Engineer: The target is a nucleotidyltransferase from Chloroflexota, possibly just one domain of it, and the binder is a 67-residue minibinder.

Target sequence: MPADIDIQLAQDRLAHLDEALAEHAVDPTNTFLRDSVVLRFTFAFDGVASTLRRYLLNVAPTHGSERTSPHRCLREAVDRGLVAEGSAWMLHADHRNHFDRESNADAIAANAATFAADARALLNAMAQGIADGG

Starting binder: MKYTLKDLEIFTLRVIEALLNGSSTYDELIKQGSELGFDDFETDRIIIEAHKEVRELKKKKKKKKKK

Predicted structure:
């Protein structure tokens, strides 16, 4: 139940991101909507990153401090074949680290739909791993 | 709960006014919400709902000008 709740919470955050993306698409010059997409991206990214970290702790419980950051967890996810393109995930992580810079908000919002698709693929891969005896 | 229904109503009206007048930024509204006990996600949802109301108000103004 706890592992399923963590995946569901990340999926719920992605649904909220989709809503903000839909609103922004209708009014693309509105900076409040852009900033909502950026905020919802940060919540969704953090939810997926937390889920990934907990997943990796379950499949390889003892690895010290290698999982201290999303970048380290994402590198492990690439090595395990959980992500289709590790380079795209490094861009998502970079956006999360720089989300509060004014010059990056447009780029983050423009990429948020791609992030949402990548995030769902990763969540699905983890859900399969849990179901398979994870 | 850290806020009342009255706090929600008052804050929602403040957000609507900010959207109509351009008087506050998104980040300033997030900060104002936090001071009233709203977390950032709650304030974000209030902003999006307020945006929908502002869009309807602007539609009413356009219909009045056409008539």
């Amino acid at each position: 139940m706890p592992a399923d709740i963590d995946i569901q919470l990340a999926q719920d955050r992605l649904a909220h991101l989709d809503e903000a993306l839909a609103e922004h698409a209708v009014d693309p010059t509105n900076t409040f909507l852009r900033d909502s997409v950026v905020l919802r991206f940060t919540f969704a990214f953090d939810g997926v990153a937390s889920t990934l970290r907990r997943y990796l702790l379950n499949v390889a419980p003892t690895h010290g401090s290698e999982r201290t950051s999303p970048h380290r967890c994402l590198r492990e996810a690439v090595d395990r074949g959980l992500v289709a393109e590790g380079s795209a995930w490094m861009l998502h992580a970079d956006h999360r680290n720089h989300f509060d810079r004014e010059s990056n908000a447009d780029a983050i919002a423009a990429n948020a739909a791609t992030f949402a698709a990548d995030a769902r693929a990763l969540l699905n891969a983890m859900a399969q791993g849990i179901a398979d005896g994870g | 709960m850290k806020y009342t229904l009255k706090d929600l109503e008052i804050f929602t009206l403040r957000v609507i006014e900010a959207l109509l007048n351009g008087s506050s930024t998104y980040d300033e509204l997030i900060k104002q919400g936090s001071e009233l006990g709203f977390d950032d996600f709650e304030t974000d949802r209030i902003i999006i709902e307020a945006h929908k109301e502002v869009r309807e108000l602007k539609k009413k103004k356009k219909k009045k000008k056409k008539k």

What does the site look like?

Analyst: It is mostly helical. The target offers hydrophobic F32, L33, L39 and F43, polar H16, N30 and S36, acidic E19, E23, D27 and D35, and basic R40. Every structure and every verdict on binding here comes from computation, not from experiment.

Engineer: Each step edits the baseline, the best binder so far. What about F to M at position 41 and D to S at position 44, both in helix 3?

Analyst: The modelled interaction gets much weaker. Binder F41 rests against target H16 and F43, while D44 hydrogen-bonds to target S36 and forms a salt bridge with R40. The variant has no reliable pose. Losing the ring, the charge or both could be responsible.

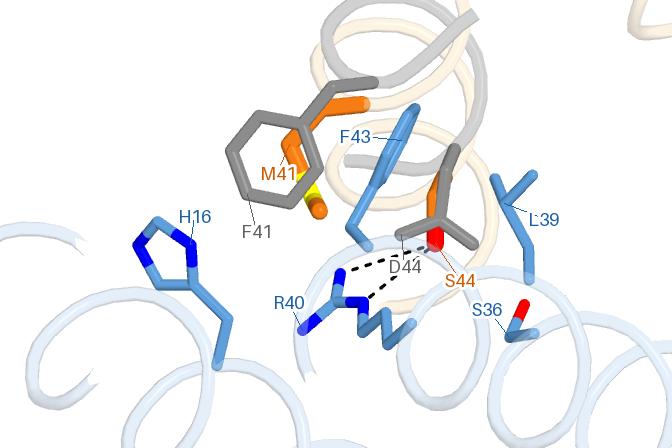
F to M at position 41 and D to S at position 44 near target H16, S36, R40 and F43, with old side chains gray, new ones orange and target residues blue. In every panel, a dashed line is a polar contact in that particular model; the text follows the consensus of the predictions, so the two can differ.

Engineer: From the starting design again, S to R at loop position 24 and K to N at position 52 in helix 3?

Analyst: That is predicted to be damaging. Binder K52 pairs with target E19 and lies against E23, whereas the shorter, neutral asparagine holds neither. R24 gives up the serine's glancing contact with target F32, and the pose shifts. The lost charge pair is a plausible cause.

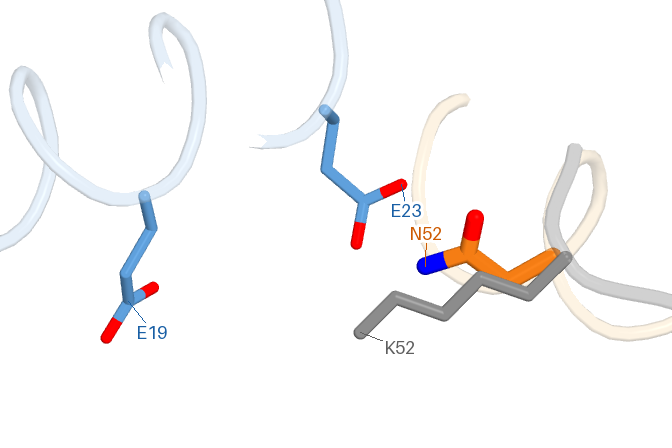
K to N at position 52, with target E19 and E23.

Engineer: Within helix 3, R to S at position 45, I to T at position 47 and K to R at position 52?

Analyst: The modelled interaction weakens sharply, leaving no dependable pose. Binder R45 and I47 only graze target R40 and F32, and arginine preserves the charge that K52 offers target E19. Those contacts do not explain so large a loss.

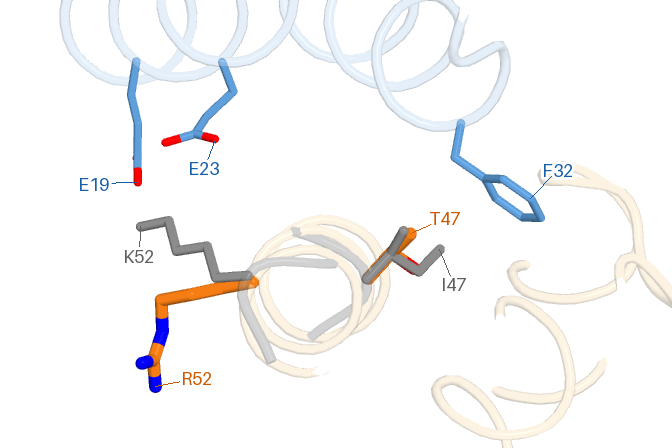
K to R at position 52 and I to T at position 47, overlaid on the baseline pose with target E19, E23 and F32.

Engineer: How about L to M at position 29 and I to V at position 30 in helix 2, plus E to D at position 49 in helix 3?

Analyst: These are predicted to be very damaging. In the baseline, binder L29 sits against target F32, I30 brushes L39, and E49 lies near the like-charged E19. The edits look conservative, yet the variant cannot be placed with confidence, and no single culprit stands out.

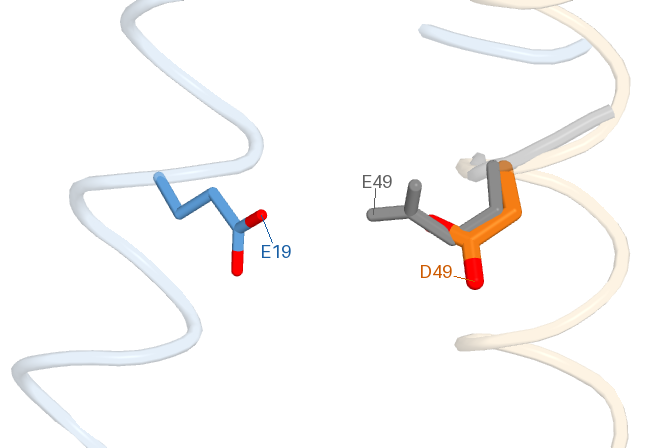
E to D at position 49, overlaid on the baseline pose with target E19.

Engineer: And S to A at position 24 with H to S at position 51 in helix 3?

Analyst: The modelled interaction gets stronger, and this becomes the baseline. Binder S51 keeps the histidine's hydrogen bond to target N30 and its contact with L33, while A24 still skims F32. Elsewhere, binder D27 gains a salt bridge to target R101, and binder I48 reaches target A20. The smaller side chain at 51 may let the helices settle closer, though the two edits share the credit.

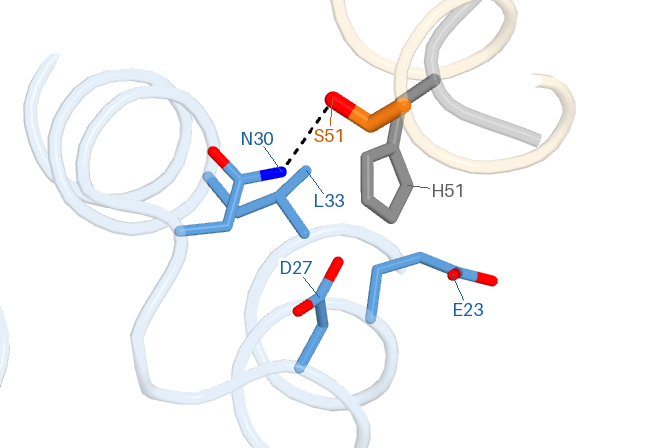
H to S at position 51, with target E23, D27, N30 and L33.

Engineer: What of A to Y at position 24 and D to L at position 40 in helix 3?

Analyst: The pair is predicted to be damaging. Binder L40 makes firmer contact with target F43 than the aspartate does, but the larger Y24 still only skims F32. Binder D27 also loses its packing against target R101. Added hydrophobic bulk brings no net benefit here.

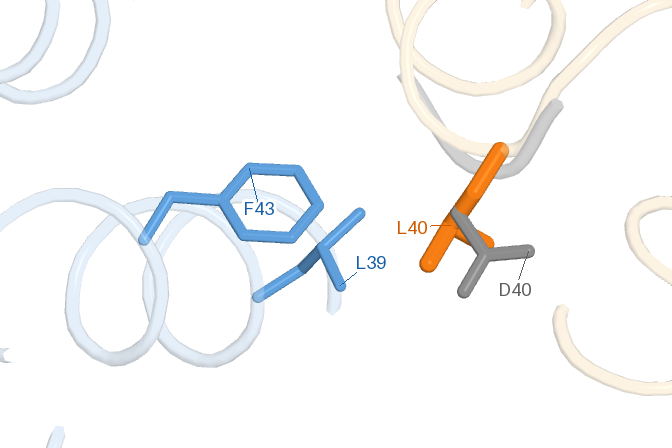
D to L at position 40, with target L39 and F43.

Engineer: Suppose V to S at position 15 in helix 1, with F to M at position 41 and E to K at position 56 in helix 3?

Analyst: The modelled interaction becomes far weaker. The binder docks differently, with M41 holding none of the ring's contacts to target H16, R40 and F43, and previously unengaged K56 pairing with target D12. Position 15 makes no lasting contact either way, so serine there might disturb the binder's own packing.

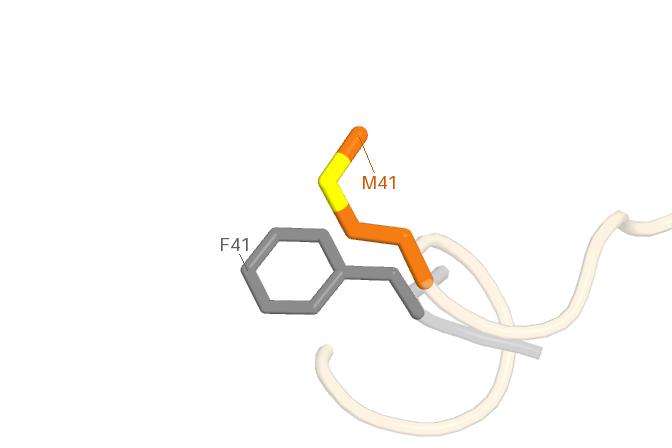
F to M at position 41, with the baseline binder overlaid on the variant's pose and no target residue close enough to draw.

Engineer: I to W at position 30, together with I to T at position 47?

Analyst: The prediction is heavily damaging, with no trustworthy pose. Binder I47 now lies against target F32, and polar threonine would cover that ring less well. I30 has no stable target contact, but tryptophan could crowd its neighbours.

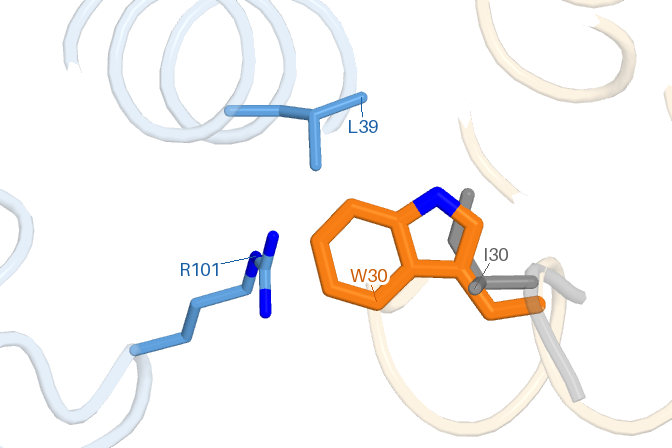
I to W at position 30, overlaid on the baseline pose with target L39 and R101.

Engineer: Take Y to F at position 26 in helix 2, with I to V at position 47 and R to D at position 55 in helix 3.

Analyst: The modelled interaction gets much weaker, and no convincing pose emerges. Binder Y26 spans target F32, D35, S36 and L39, and R55 bridges to target E23 and D27. Aspartate facing those acids would probably be repelled, although Y26 also loses its hydroxyl and I47 shrinks beside target F32.

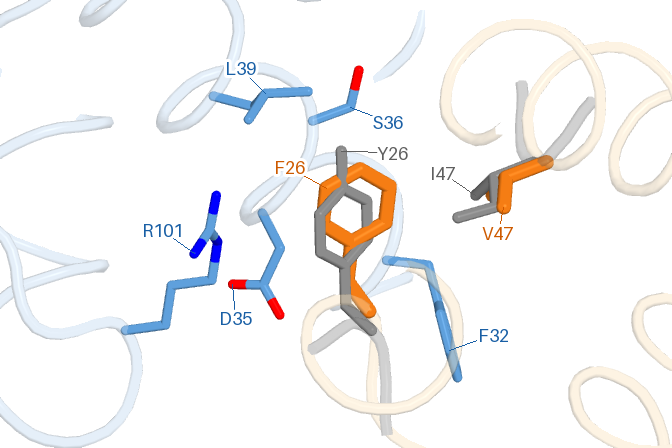
Y to F at position 26 and I to V at position 47, overlaid on the baseline pose with target F32, D35, S36 and L39.

Engineer: What follows from Y to W at position 26, I to F at position 47 and I to M at position 48 in helix 3?

Analyst: The set is predicted to be tolerated, with little net change, and the baseline stays. The pose differs, however. Binder positions 26 and 47 leave target F32, position 48 leaves A20 and S36, and none finds a steady partner. That says little about whether these side chains fit the original arrangement.

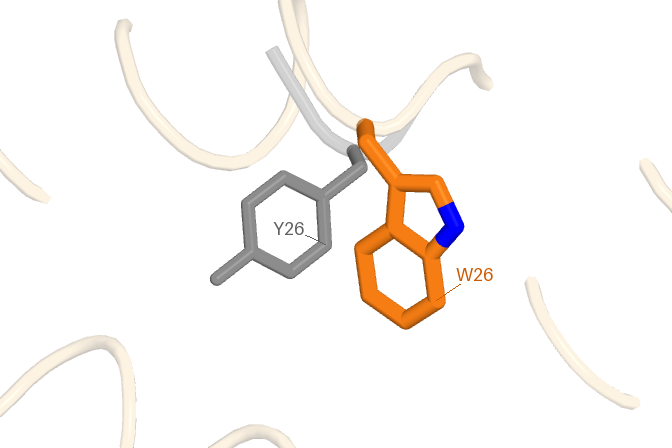
Y to W at position 26, with the baseline binder overlaid on the variant's pose and no target residue within drawing range.

Engineer: Y to D at position 26, L to F at position 29 and R to E at position 45?

Analyst: They are predicted to be severely damaging, and the placement is uncertain. Binder Y26 and L29 both cover target F32, while R45 merely grazes R40. Aspartate at 26 removes a broad ring and would put negative charge near target D35, a likely contributor.

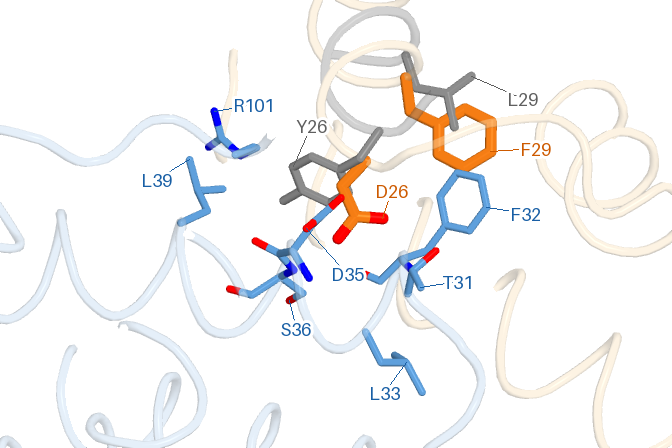
Y to D at position 26 and L to F at position 29, overlaid on the baseline pose with target F32, L33, D35 and L39.

Engineer: Consider L to I at position 19 in helix 1, I to V at position 48 and K to N at loop position 65.

Analyst: That is predicted to be advantageous, and all three edits carry forward. Binder I19 stays on target F32, and V48 trades target A20 and S36 for L33, a natural hydrophobic partner. Binder E49 no longer sits close to target E19, possibly easing repulsion. Position 65 has no lasting contact before or after.

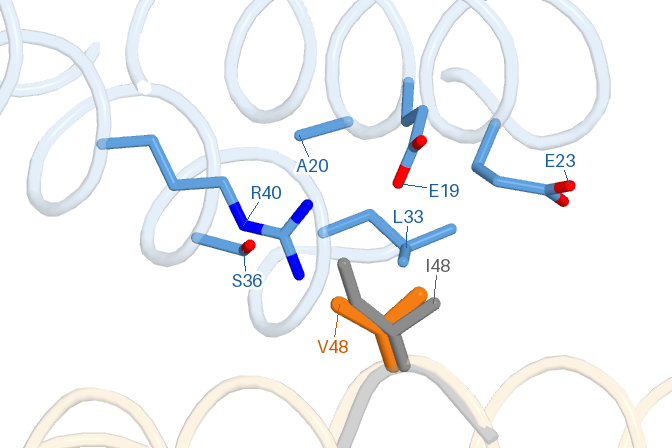
I to V at position 48, with target E19, A20, L33 and S36.

Engineer: Now Y to W at position 26, F to H at position 41 and D to S at position 44?

Analyst: The modelled interaction stays about level, so the baseline stands. The binder adopts another pose, in which none of these positions holds its former contacts along target F32, S36, R40 and F43. The contacts do not explain why this arrangement does equally well.

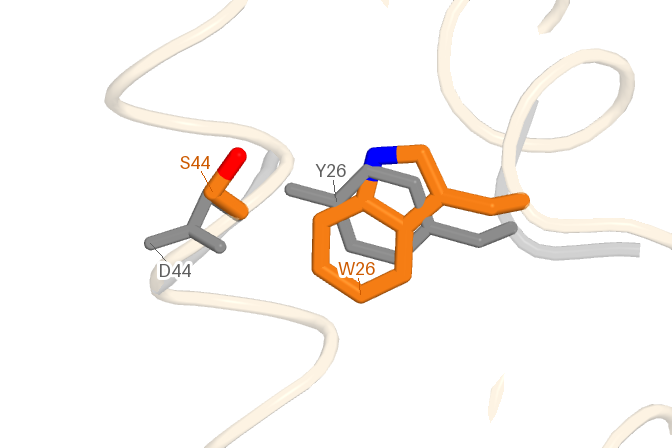
Y to W at position 26 and D to S at position 44, with the baseline binder overlaid on the variant's pose and no target residue near enough to draw.

Engineer: And D to Q at position 27 in helix 2, with D to S at position 44?

Analyst: The modelled interaction weakens. The binder loses its salt bridges to target R101 and R40. Q27 finds no steady partner, and S44 hydrogen-bonds to R40 but lets go of target S36 and L39. New packing elsewhere, on target F32, L39 and E23, apparently cannot compensate.

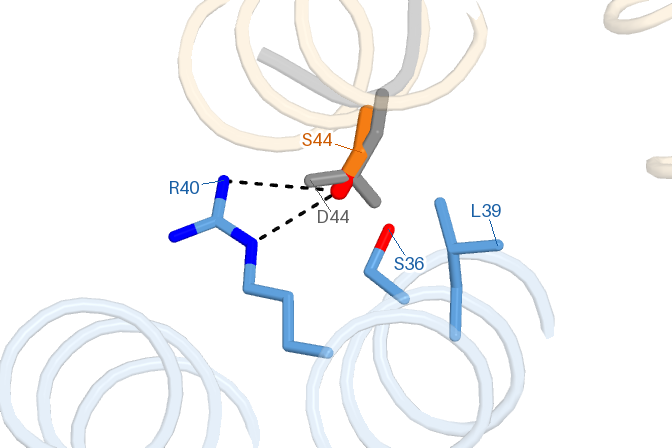
D to S at position 44, with target S36, L39 and R40.

Engineer: How do I to H at position 19, D to P at position 40 and R to Q at position 45 fare?

Analyst: The modelled interaction strengthens, making this the baseline. Binder H19 keeps the contact with target F32, P40 still brushes L39 and F43, and Q45 lightly touches H16 and R40. Binder K52 regains its salt bridge to target E19, although E49 also returns near that acid. Removing positive charge beside target R40 may help, as may proline near the start of helix 3, but neither is tested alone.

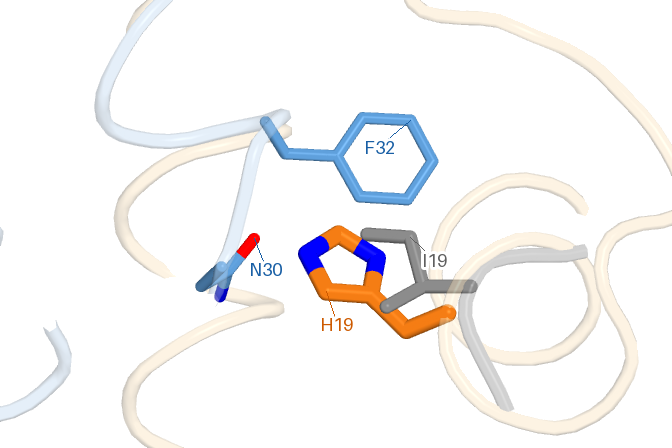
I to H at position 19, with target N30 and F32.

Engineer: What about D to H at position 44 and V to N at position 48?

Analyst: Together they are predicted to be highly damaging. The pose changes, with binder H44 losing the aspartate's hold on target S36 and R40, and N48 leaving L33. Histidine lacks the charge to pair with arginine, and asparagine is probably a poor match for leucine.

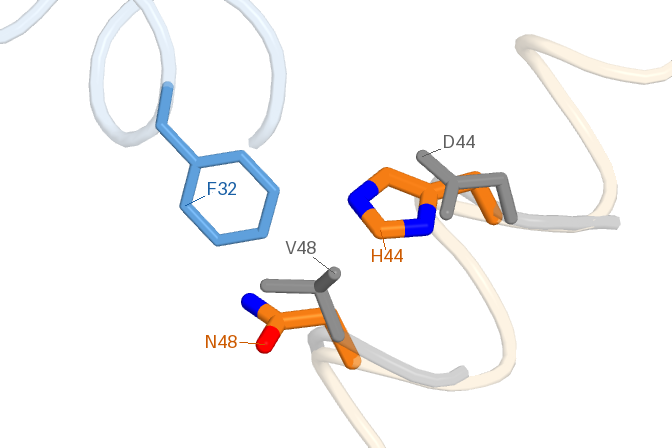
D to H at position 44 and V to N at position 48, with the baseline binder overlaid on the variant's pose and target F32 drawn.

Engineer: Y to E at position 26, E to Q at position 49 and R to H at position 55?

Analyst: A much weaker modelled interaction results. In a different pose, binder Q49 hydrogen-bonds to target R40, but E26 loses the patch around F32, and H55 loses the salt bridges to target E23 and D27. Those losses likely outweigh the new bond.

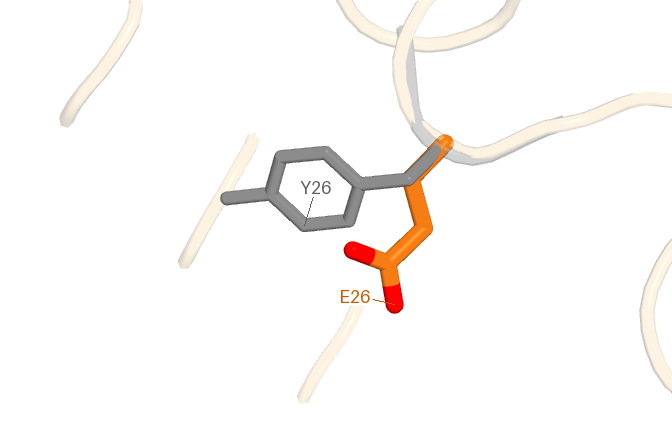
Y to E at position 26, with the baseline binder overlaid on the variant's pose and no target residue close enough to show.

Engineer: And E to N at position 49 with R to D at position 55?

Analyst: This is predicted to be strongly damaging. The binder repositions, N49 just grazes target R40, and D55 has no stable partner. Neutralising position 49 should ease repulsion from target E19, so the charge reversal facing target E23 and D27 is the likelier cause.

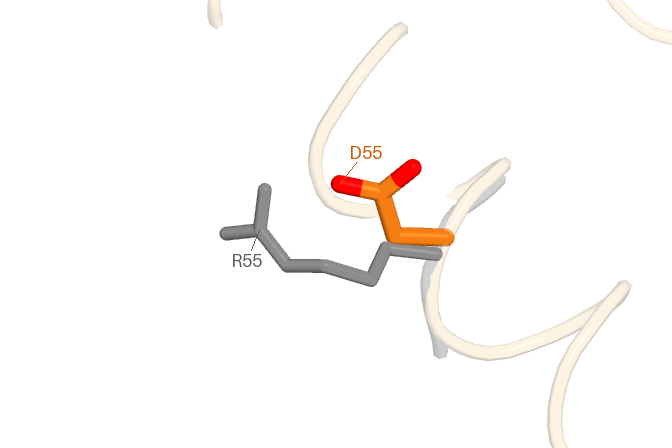
R to D at position 55, with the baseline binder overlaid on the variant's pose and no target residue near enough to show.

Engineer: Which design comes out best overall?

Analyst: The one carrying H19, A24, P40, Q45, V48, S51 and N65. Its modelled interaction is far stronger than the starting binder's, and its interface is predicted with confidence.

Final binder: MKYTLKDLEIFTLRVIEAHLNGSATYDELIKQGSELGFDPFETDQIIVEASKEVRELKKKKKKKNKK

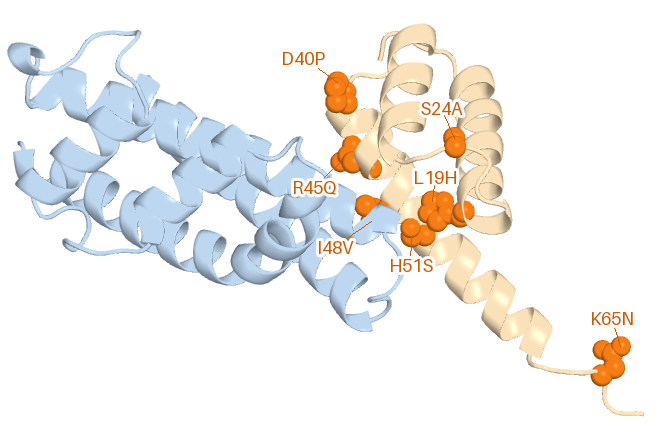
The final complex, with the target pale blue, the binder pale orange and side chains that differ from the start as orange spheres.

Engineer: So what does this target want from a binder?

Analyst: The predictions favor covering target F32 with binder Y26, L29, I47 and position 19, where leucine, isoleucine and histidine all make contact. They favor F41 against target H16 and F43, compact V48 against L33, and a small hydrogen-bonding residue such as S51 at target N30. Charges should be complementary, with binder D44 facing target R40, and binder K52 and R55 facing target E19, E23 and D27.

The predictions argue against acids at binder positions 26 and 55, polar replacements at 47 and 48, and giving up salt bridges. Binder E49 remains near a like charge, but every variant replacing it fares much worse in the models. Since edits always come in groups, each single-position preference is an inference.